# Editing a minibinder against a LysR transcriptional regulator

The target is the transcriptional regulator LysR from Alphaproteobacteria.

Target sequence: MARLDSVDLRLLRVFVTVVEARGFSAAQTILNVNTSTISNQISALETRLGVKLCQRGRAGFKLTDDGATIFSETQKLFSAIDGFDMRASALRAKVRGTLNIGLLDNTISDKQARVEVLLHKFTQTMSDVQINLEVKSPNELLRDVVDGKLHAAIGSFPKILLGLNYTKLYEERHSFYCAACHPLFNLKETEITRTMIAKYRLVSRGYWGSRDAKHIRSERASATVNNMEAAARMILSGDYLGYLPEHYAQDWEKTKTIKKILPADLSFLAPFEIAYDPTKLVLPPVKLFTSLAASVLTREE

Starting binder sequence: MIKLGSIEVNGDYATLKEISSDEDGKVKYFATYKIDGFNYTSIATFKKRDNDELELLNTDGEVQATFKLRR

Co-folded model of the target and the binder:
């Protein structure tokens, strides 16, 4: 048996990338090479190891029994290499690199979302690490974490990706609103029924799927939006009812421009979380950031 | 021998191919599933429970979610 060499390590990285990206097409984007090149590299690795790792076809990517074993052993190997690099870097007393973080839109109005405190504490510890901060929708954030474009994302996530860790930070309250010029605004709560609500136009937050409609027990969303500002503009027009996080709506509530509808019945709590790939915790910036997020953003009381 | 199963996640089914298991009921699966029409694969660790329940674990062993295993 020949010893592993640098060619084997390079090909093993391609293999791990294909598995983690969930196929050759997704890996093509990450590796910046076409799928035929990736297929040739996997075939070369199979030849060098003497085992079949995967089946590539039009129906998708499939991992063999030997492929699953090699993947597991390769993860252990790379974790050990990363651990060595991290410890060697610590001897130089200077951590460098890039930290890529995603954030849900319109968290700035949430007093519990003290992201600026988190960023301050991180920068005080790792001043030589460049932070890239992006604001995106929940599904884009999760996709980017899985694809390795983001190291972590902070927000409310409607989906579970099986390979990610989610750490709950706090809960965000969402309420159902109408604007001051809407027919329901001046009605007492005792005068408002779900049947009445169903007569009016509804805006649904598309990134939550059908959850907004299910909370109202309506199948007739009249509009769909992809971010919180768009939802607010539809509601403030006076022609649509819809959900907003309370922290985002609170100033309009204070000025009586917007009003909660049946909050005891229709309001709900959504978890606010940090999502990340746990295999990236071997990287000191990722480990520090996720630890600080848990300590800074978790409910103080 | 490879054991196959499925769970419902995000309103669709994930195919689970067992990689390893231990005597404490921890099982690693290679999972294949779709989110919004895109294929995903991942390695996920579960704790087997009664009634074909699988508890998804994070790396600290904390339960993230619970699923029903379908054969």
């Amino acid at each position: 048996m020949a010893r592993l060499d640098s060619v084997d390590l390079r090909l093993l990285r391609v293999f791990v990338t294909v598995v983690e990206a969930r196929g050759f097409s997704a890996a093509q984007t990450i590796l910046n090479v076409n799928t035929s090149t990736i297929s040739n590299q996997i075939s070369a690795l199979e030849t060098r190891l003497g085992v079949k790792l995967c089946q590539r076809g039009r129906a998708g990517f499939k991992l063999t029994d030997d492929g699953a074993t090699i993947f597991s052993e390769t993860q252990k190997l790379f974790s050990a290499i990363d651990g060595f690099d991290m410890r060697a870097s610590a001897l130089r007393a200077k951590v460098r690199g890039t930290l890529n973080i995603g954030l849900l839109d319109n968290t700035i109005s949430d007093k519990q979302a003290r992201v600026e405190v988190l960023l301050h504490k991180f920068t005080q510890t790792m001043s030589d690490v460049q932070i890239n901060l992006e604001v995106k929708s929940p599904n884009e954030l999760l996709r980017d974490v899985v694809d390795g474009k983001l190291h972590a994302a902070i927000g409310s996530f409607p989906k579970i990706l099986l390979g990610l860790n989610y750490t709950k930070l706090y809960e965000e309250r969402h309420s159902f609103y109408c604007a001051a010029c809407h027919p329901l605004f001046n009605l007492k709560e005792t005068e408002i029924t779900r049947t009445m609500i169903a007569k009016y136009r509804l805006v649904s937050r598309g990134y939550w799927g059908s959850r907004d409609a299910k909370h109202i027990r309506s199948e007739r969303a009249s509009a769909t939006v992809n971010n919180m500002e768009a939802a607010a503009r539809m509601i403030l027009s006076g022609d649509y009812l819809g959900y907003l996080p309370e922290h985002y709506a609170q100033d309009w509530e204070k000025t009586k421009t917007i009003k909660k509808i049946l909050p005891a019945d229709l309001s709900f709590l959504a978890p606010f979380e940090i999502a990340y790939d746990p295999t990236k915790l071997v990287l000191p910036p990722v480990k520090l950031f996720t630890s600080l997020a848990a300590s800074v953003l978790t409910r103080e009381e | 021998m490879i054991k196959l199963g499925s769970i419902e996640v995000n309103g669709d089914y994930a195919t689970l191919k067992e990689i390893s298991s231990d005597e404490d009921g921890k099982v690693k699966y290679f999972a294949t599933y779709k989110i919004d029409g895109f294929n995903y694969t991942s390695i996920a660790t579960f704790k087997k429970r009664d009634n074909d329940e699988l508890e998804l674990l994070n790396t600290d062993g904390e339960v993230q979610a619970t699923f029903k295993l379908r054969r």

All structures here are predicted, and every binding outcome is computed from them rather than measured.

## 1. Lys26 to Arg

The binder's Lys26, on strand 3, has no lasting contact with the target. Is Arg here predicted to favor or disfavor binding?

It does neither. Arg26 also stays clear of the target, which probably explains the tie. Elsewhere, binder Asp36 gains a salt bridge with target Arg143. The starting design remains the best so far.

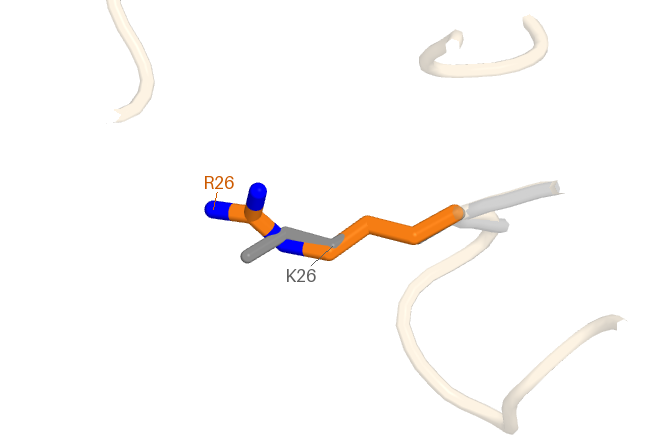
Lys26 to Arg, with no target residue near enough to draw; close-ups show old side chains in gray, new ones in orange and target residues in blue. Throughout, dashed lines are the polar contacts of just the one model drawn; the discussion ignores those that don't recur across predictions.

## 2. Phe46 to Leu

Say we replace binder Phe46, on strand 4 and just grazing target Leu162, with Leu. Gain, loss or no real change in predicted binding?

A large loss, with no reliable placement on the target. So faint a contact does not explain this; the ring may support the binder's own fold. Phe46 stays.

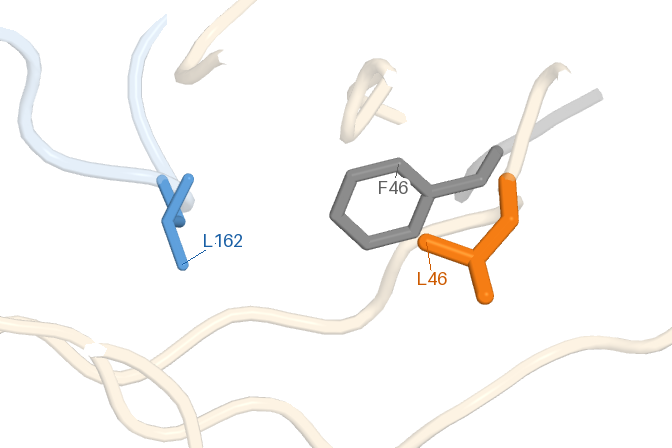
Phe46 to Leu beside target Leu162, overlaid on the earlier pose.

## 3. Phe67 to Trp

Binder Phe67, on strand 6, rests against target Leu162. Is predicted binding tighter or looser with Trp?

Looser, and the binding geometry becomes uncertain. The bigger ring may be hard to accommodate here, so Phe67 is retained.

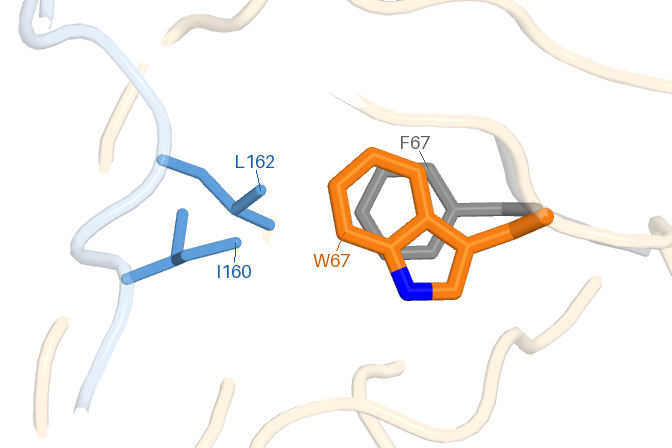
Phe67 to Trp, with target Ile160 and Leu162.

## 4. Ile35 to Lys and Thr41 to Ile

Binder Ile35, on strand 3, lies against target Leu161. Thr41, on strand 4, touches target Arg22 and makes a backbone hydrogen bond to it. How would you characterize predicted binding with Lys35 and Ile41?

It is severely impaired, with no dependable pose, and both edits are dropped. A charge against greasy Leu161 is a plausible cause, but the two effects cannot be separated.

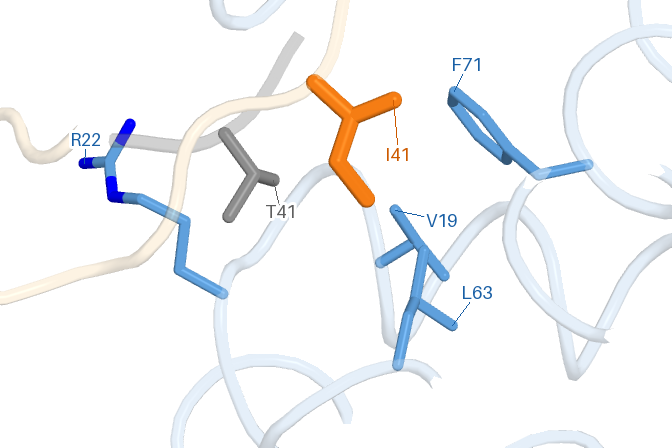
Thr41 to Ile, with target Val19, Arg22, Leu63 and Phe71.

## 5. Ala14 to Ile and Asn39 to Glu

Binder Ala14 (strand 2) brushes target Leu162, and Asn39 (strand 4) brushes target Arg22. True or false: Ile14 with Glu39 is predicted to favor binding?

False; the pair disfavors it and is not kept. The variant has no trustworthy pose, and the slight original contacts do not reveal which edit is responsible.

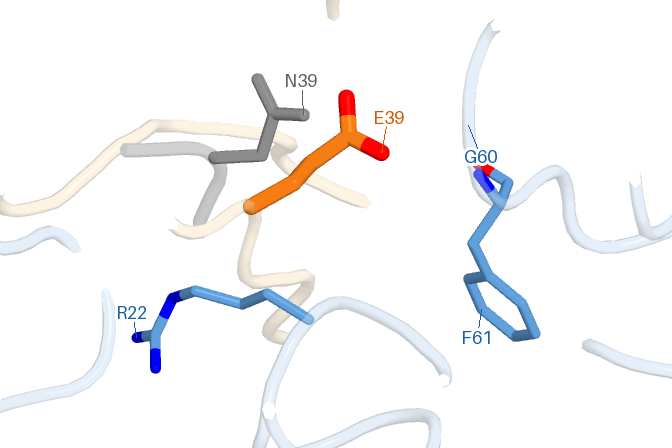
Asn39 to Glu, overlaid on the earlier pose, with target Arg22, Gly60 and Phe61.

## 6. Ile35 to Phe

Binder Ile35, the strand residue against target Leu161, now becomes Phe. How does this variant fare in prediction against the best design so far?

It fares better and is carried forward. Phe35 keeps Leu161 and also reaches target Asn139, Leu142, Arg143 and Lys159. The ring probably fills the space between a target helix and loop, covering leucines and the nonpolar stems of long side chains. Binder Ala31 also meets target Leu162, Phe38 meets Ala68, and Asp36 pairs with Arg143.

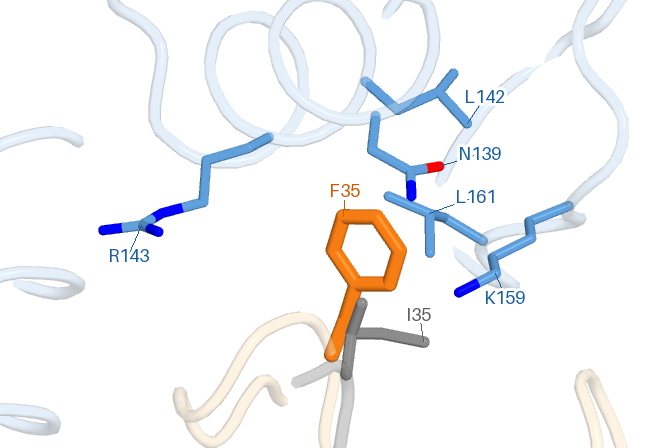
Ile35 to Phe among target Asn139, Leu142, Arg143, Lys159 and Leu161.

## 7. Phe38 to Leu

Binder Phe38, on strand 4, contacts target Leu63, Ala68, Phe71 and Arg143. Does Leu favor or disfavor modelled binding?

Neither, so Phe38 stays for now. Leu38 keeps only Ala68 and Arg143, and binder Tyr40 stops leaning on target Asp147. The ring's additional contacts apparently contribute little.

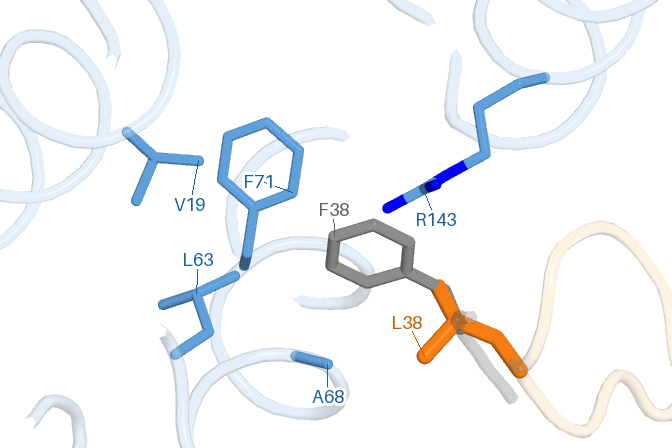
Phe38 to Leu, with target Val19, Leu63, Ala68, Phe71 and Arg143.

## 8. Asp36 to Glu and Phe38 to Ile

Binder Asp36, in a loop, forms a salt bridge with target Arg143, which Phe38 touches along with Leu63, Ala68 and Phe71. Say we install Glu36 and Ile38. Is a gain, a loss or no real change expected?

A gain, and both edits join the best design so far. Glu36 keeps the salt bridge, adds a backbone hydrogen bond to Arg143 and hydrogen-bonds to target Asn139. Ile38 sits against Ala68 and Arg143. The longer acid may reach this helix more easily, although neither edit is tested alone.

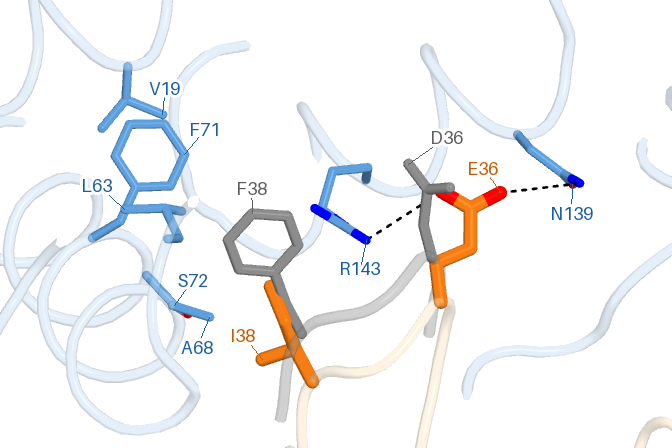
Asp36 to Glu and Phe38 to Ile, with target residues including Ala68, Phe71, Asn139 and Arg143.

## 9. Gln64 to Phe

Binder Gln64, on strand 6, lies against target Tyr166 and hydrogen-bonds to its backbone. Is modelled binding tighter or looser with Phe?

Looser, so Gln64 stays. Phe64 touches target Ile160 and Tyr166 but cannot make the hydrogen bond. Binder Leu56 also loses target Leu162, and Thr59 loses Asn165 and Pro278. This target strand seems to prefer a polar partner.

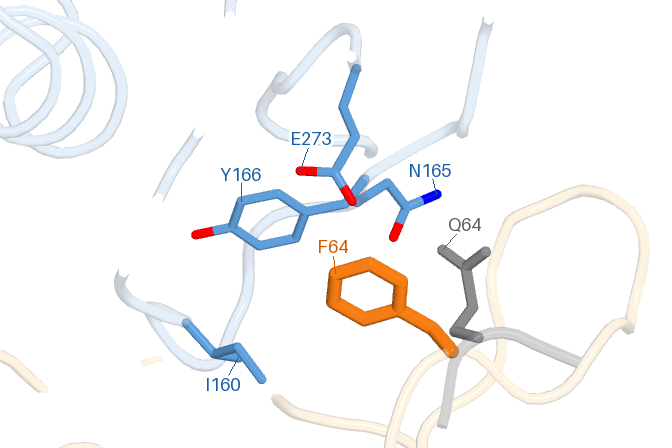
Gln64 to Phe, with target Ile160, Asn165, Tyr166 and Glu273.

## 10. Tyr33 to Met and Phe67 to Trp

Binder Tyr33, on strand 3, covers target Leu161 and Leu162, while Phe67 now only skims target Ile160. How would you characterize predicted binding with Met33 and Trp67?

It is impaired, and neither edit is kept. Met33 still covers both leucines, and Trp67 contacts Ile160 and Leu162. Binder Tyr40 gains contacts with these leucines but loses its hydrogen bond to target Asp147, and Glu36 loses its salt bridge. Trp67 is a suspect, given variant 3, but Met33 may contribute.

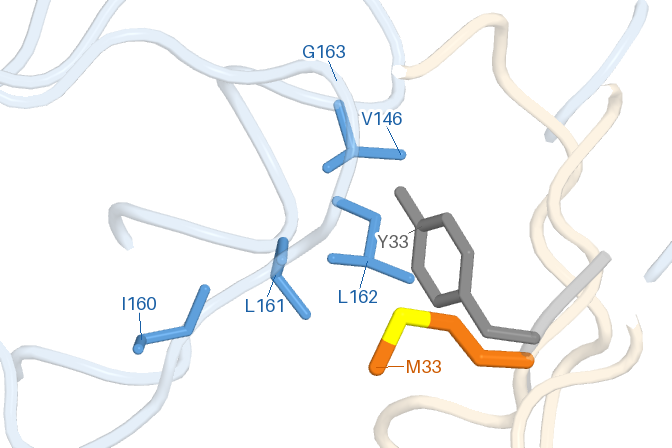
Tyr33 to Met, with target Val146, Ile160, Leu161, Leu162 and Gly163.

## 11. Asn58 to Asp

The binder's loop residue Asn58 lightly touches target Asn165 and Tyr166. True or false: Asp here is expected to favor binding?

False; predicted binding is essentially unaffected, and Asn58 stays. Asp58 rests on Asn165. Binder Tyr33 and Ser42 gain hydrogen bonds to the backbone of target Leu162, while Ser42 releases Gly163 and Glu36 loses its salt bridge. These shifts may roughly cancel.

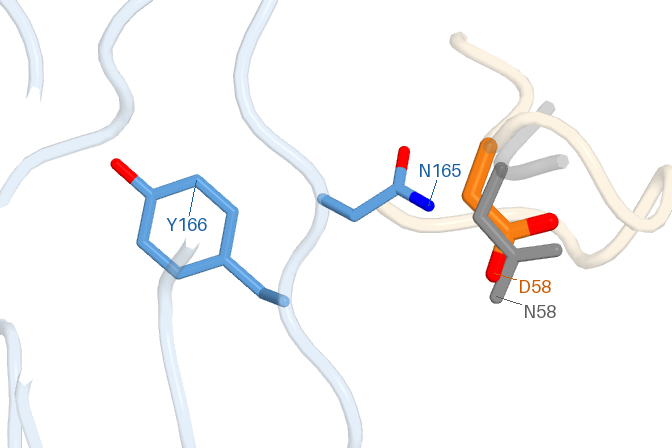
Asn58 to Asp, with target Asn165 and Tyr166.

## 12. Tyr33 to Phe and Glu36 to His

Binder Tyr33 covers target Leu161 and Leu162, and Glu36 bonds with target Asn139 and Arg143. How does a variant with Phe33 and His36 fare in prediction?

It fares worse and is set aside. Phe33 keeps both leucines, but His36 merely rests against Asn139. Losing the acid's polar bonds is a likely cause, though the missing tyrosine hydroxyl could also matter.

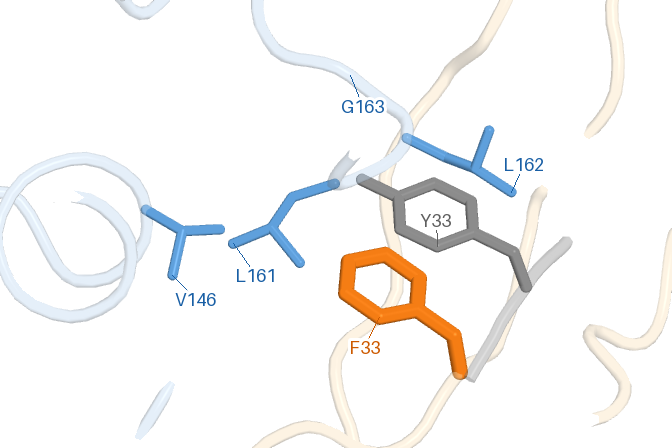
Tyr33 to Phe, with target Val146, Leu161, Leu162 and Gly163.

## 13. Ile38 to Leu and Asn58 to Thr

Binder Ile38 contacts target Ala68 and Arg143, and Asn58 grazes target Asn165 and Tyr166. Do Leu38 and Thr58 favor or disfavor predicted binding?

They do neither and are not adopted. Leu38 keeps Arg143, Thr58 meets Asn165, and the polar bonds rearrange as in variant 11. Both positions appear to tolerate similar side chains. This second tie without Glu36's salt bridge suggests that the bridge alone is not decisive.

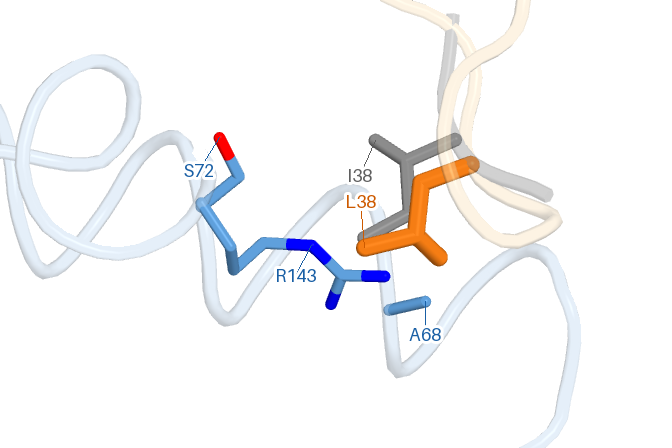
Ile38 to Leu, with target Ala68, Ser72 and Arg143.

## 14. Phe35 to Lys

Binder Phe35 nestles among target Asn139, Leu142, Arg143, Lys159 and Leu161. Say we put Lys there. Gain, loss or no real change in computed binding?

A large loss, with no credible pose, so Phe35 stays. Lys probably gives up the ring's packing while bringing positive charge near Arg143 and Lys159. This fits the outcome of variant 4, which also carries Lys35.

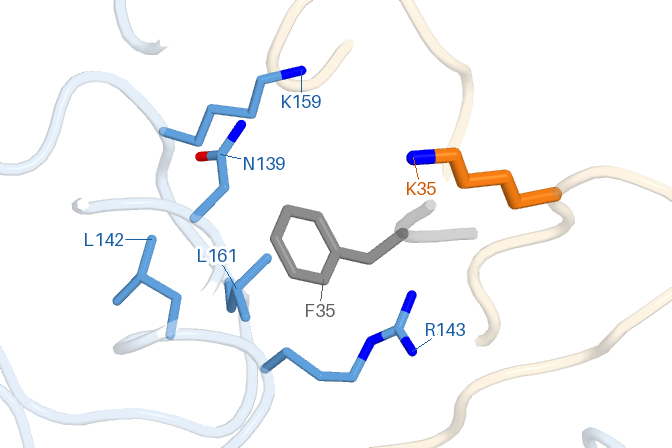
Phe35 to Lys, overlaid on the earlier pose, with target Asn139, Leu142, Arg143, Lys159 and Leu161.

## 15. Glu36 to Lys and Ile38 to Asp

Binder Glu36 bonds with target Asn139 and Arg143, and Ile38 lies against target Ala68 and Arg143. Is predicted binding tighter or looser with Lys36 and Asp38?

Looser, and both edits are discarded. Lys36 hardly reaches Asn139 or Arg143, while Asp38 takes over the salt bridge. Relocating the acid apparently cannot offset some combination of charge repulsion, lost hydrogen bonds and lost nonpolar packing.

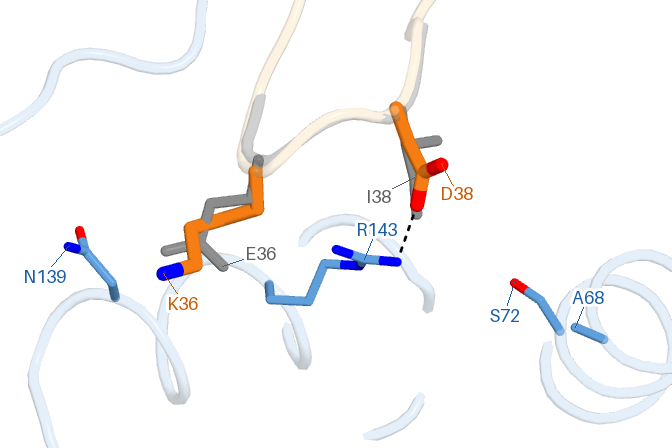
Glu36 to Lys and Ile38 to Asp, with target Ala68, Ser72, Asn139 and Arg143.

## 16. Tyr33 to Phe and Phe35 to Pro

Binder Tyr33 covers target Leu161 and Leu162, and Phe35 spans from the target's Arg143 helix to Lys159 and Leu161. How would you characterize predicted binding with Phe33 and Pro35?

It is severely impaired, with no reliable pose, and neither edit is kept. Pro35 is the likelier cause, since it removes the ring and can disrupt a strand, whereas Phe33 is compatible with a pose in variant 12.

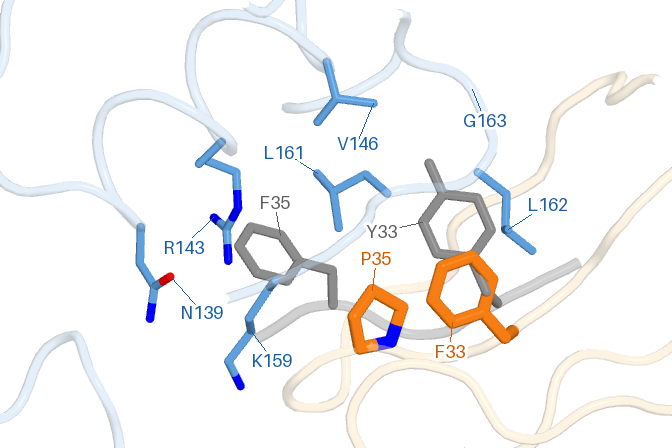
Tyr33 to Phe and Phe35 to Pro, overlaid on the earlier pose, with target residues including Arg143, Leu161 and Leu162.

## 17. Ser42 to Gly

Binder Ser42, on strand 4, hydrogen-bonds to the backbone of target Gly163. True or false: Gly here is predicted to favor binding?

True, and the edit is kept. Gly42 only brushes target Leu162 and Gly163, but binder Tyr33 gains a hydrogen bond to the Leu162 backbone. Binder Ala44 also meets Leu162, while Ile7 loses it. Removing the side chain may let the target loop settle closer. The Tyr33 bond alone is unlikely to explain the gain, since it also appears in the tied variants 11 and 13.

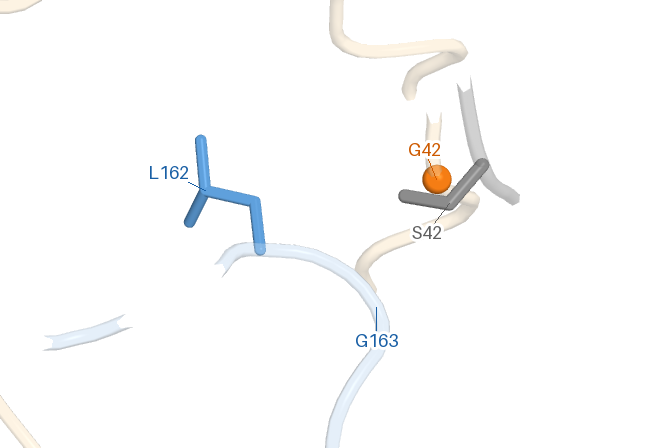
Ser42 to Gly, with target Leu162 and Gly163.

## The resulting design and what the target prefers

The best design overall carries Ile35 to Phe, Asp36 to Glu, Phe38 to Ile and Ser42 to Gly. It is predicted to bind far better than the start, with a confidently modelled interface.

Final binder sequence: MIKLGSIEVNGDYATLKEISSDEDGKVKYFATYKFEGINYTGIATFKKRDNDELELLNTDGEVQATFKLRR

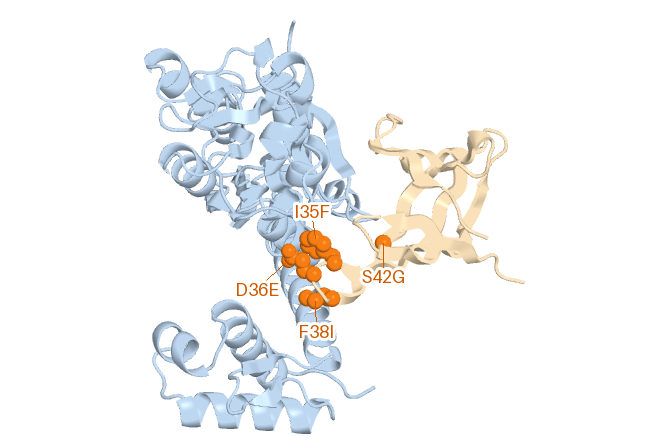
The final complex, with the target in pale blue, the binder in pale orange and the changed side chains as orange spheres.

The predictions favor a nonpolar surface around the target's Leu161 and Leu162 loop, supplied by binder Ala31, Tyr33, Ala44 and Leu56, with Gly preferred over Ser at 42. They favor an aromatic ring at binder position 35, between that loop and the Arg143 helix. Along the helix, they favor Glu36 facing target Asn139 and Arg143, together with a nonpolar residue at 38, while binder Tyr40 contacts Val146 and Asp147. At the target's Asn165 and Tyr166, they favor polar partners such as binder Thr59 and Gln64, and accept Asn, Asp or Thr at 58.

In the binder, the predictions argue against Lys at 35, Leu at 46, Phe at 64 and Trp at 67. Pro at 35 and His or Lys at 36 also look unfavorable, although each appears only alongside another edit.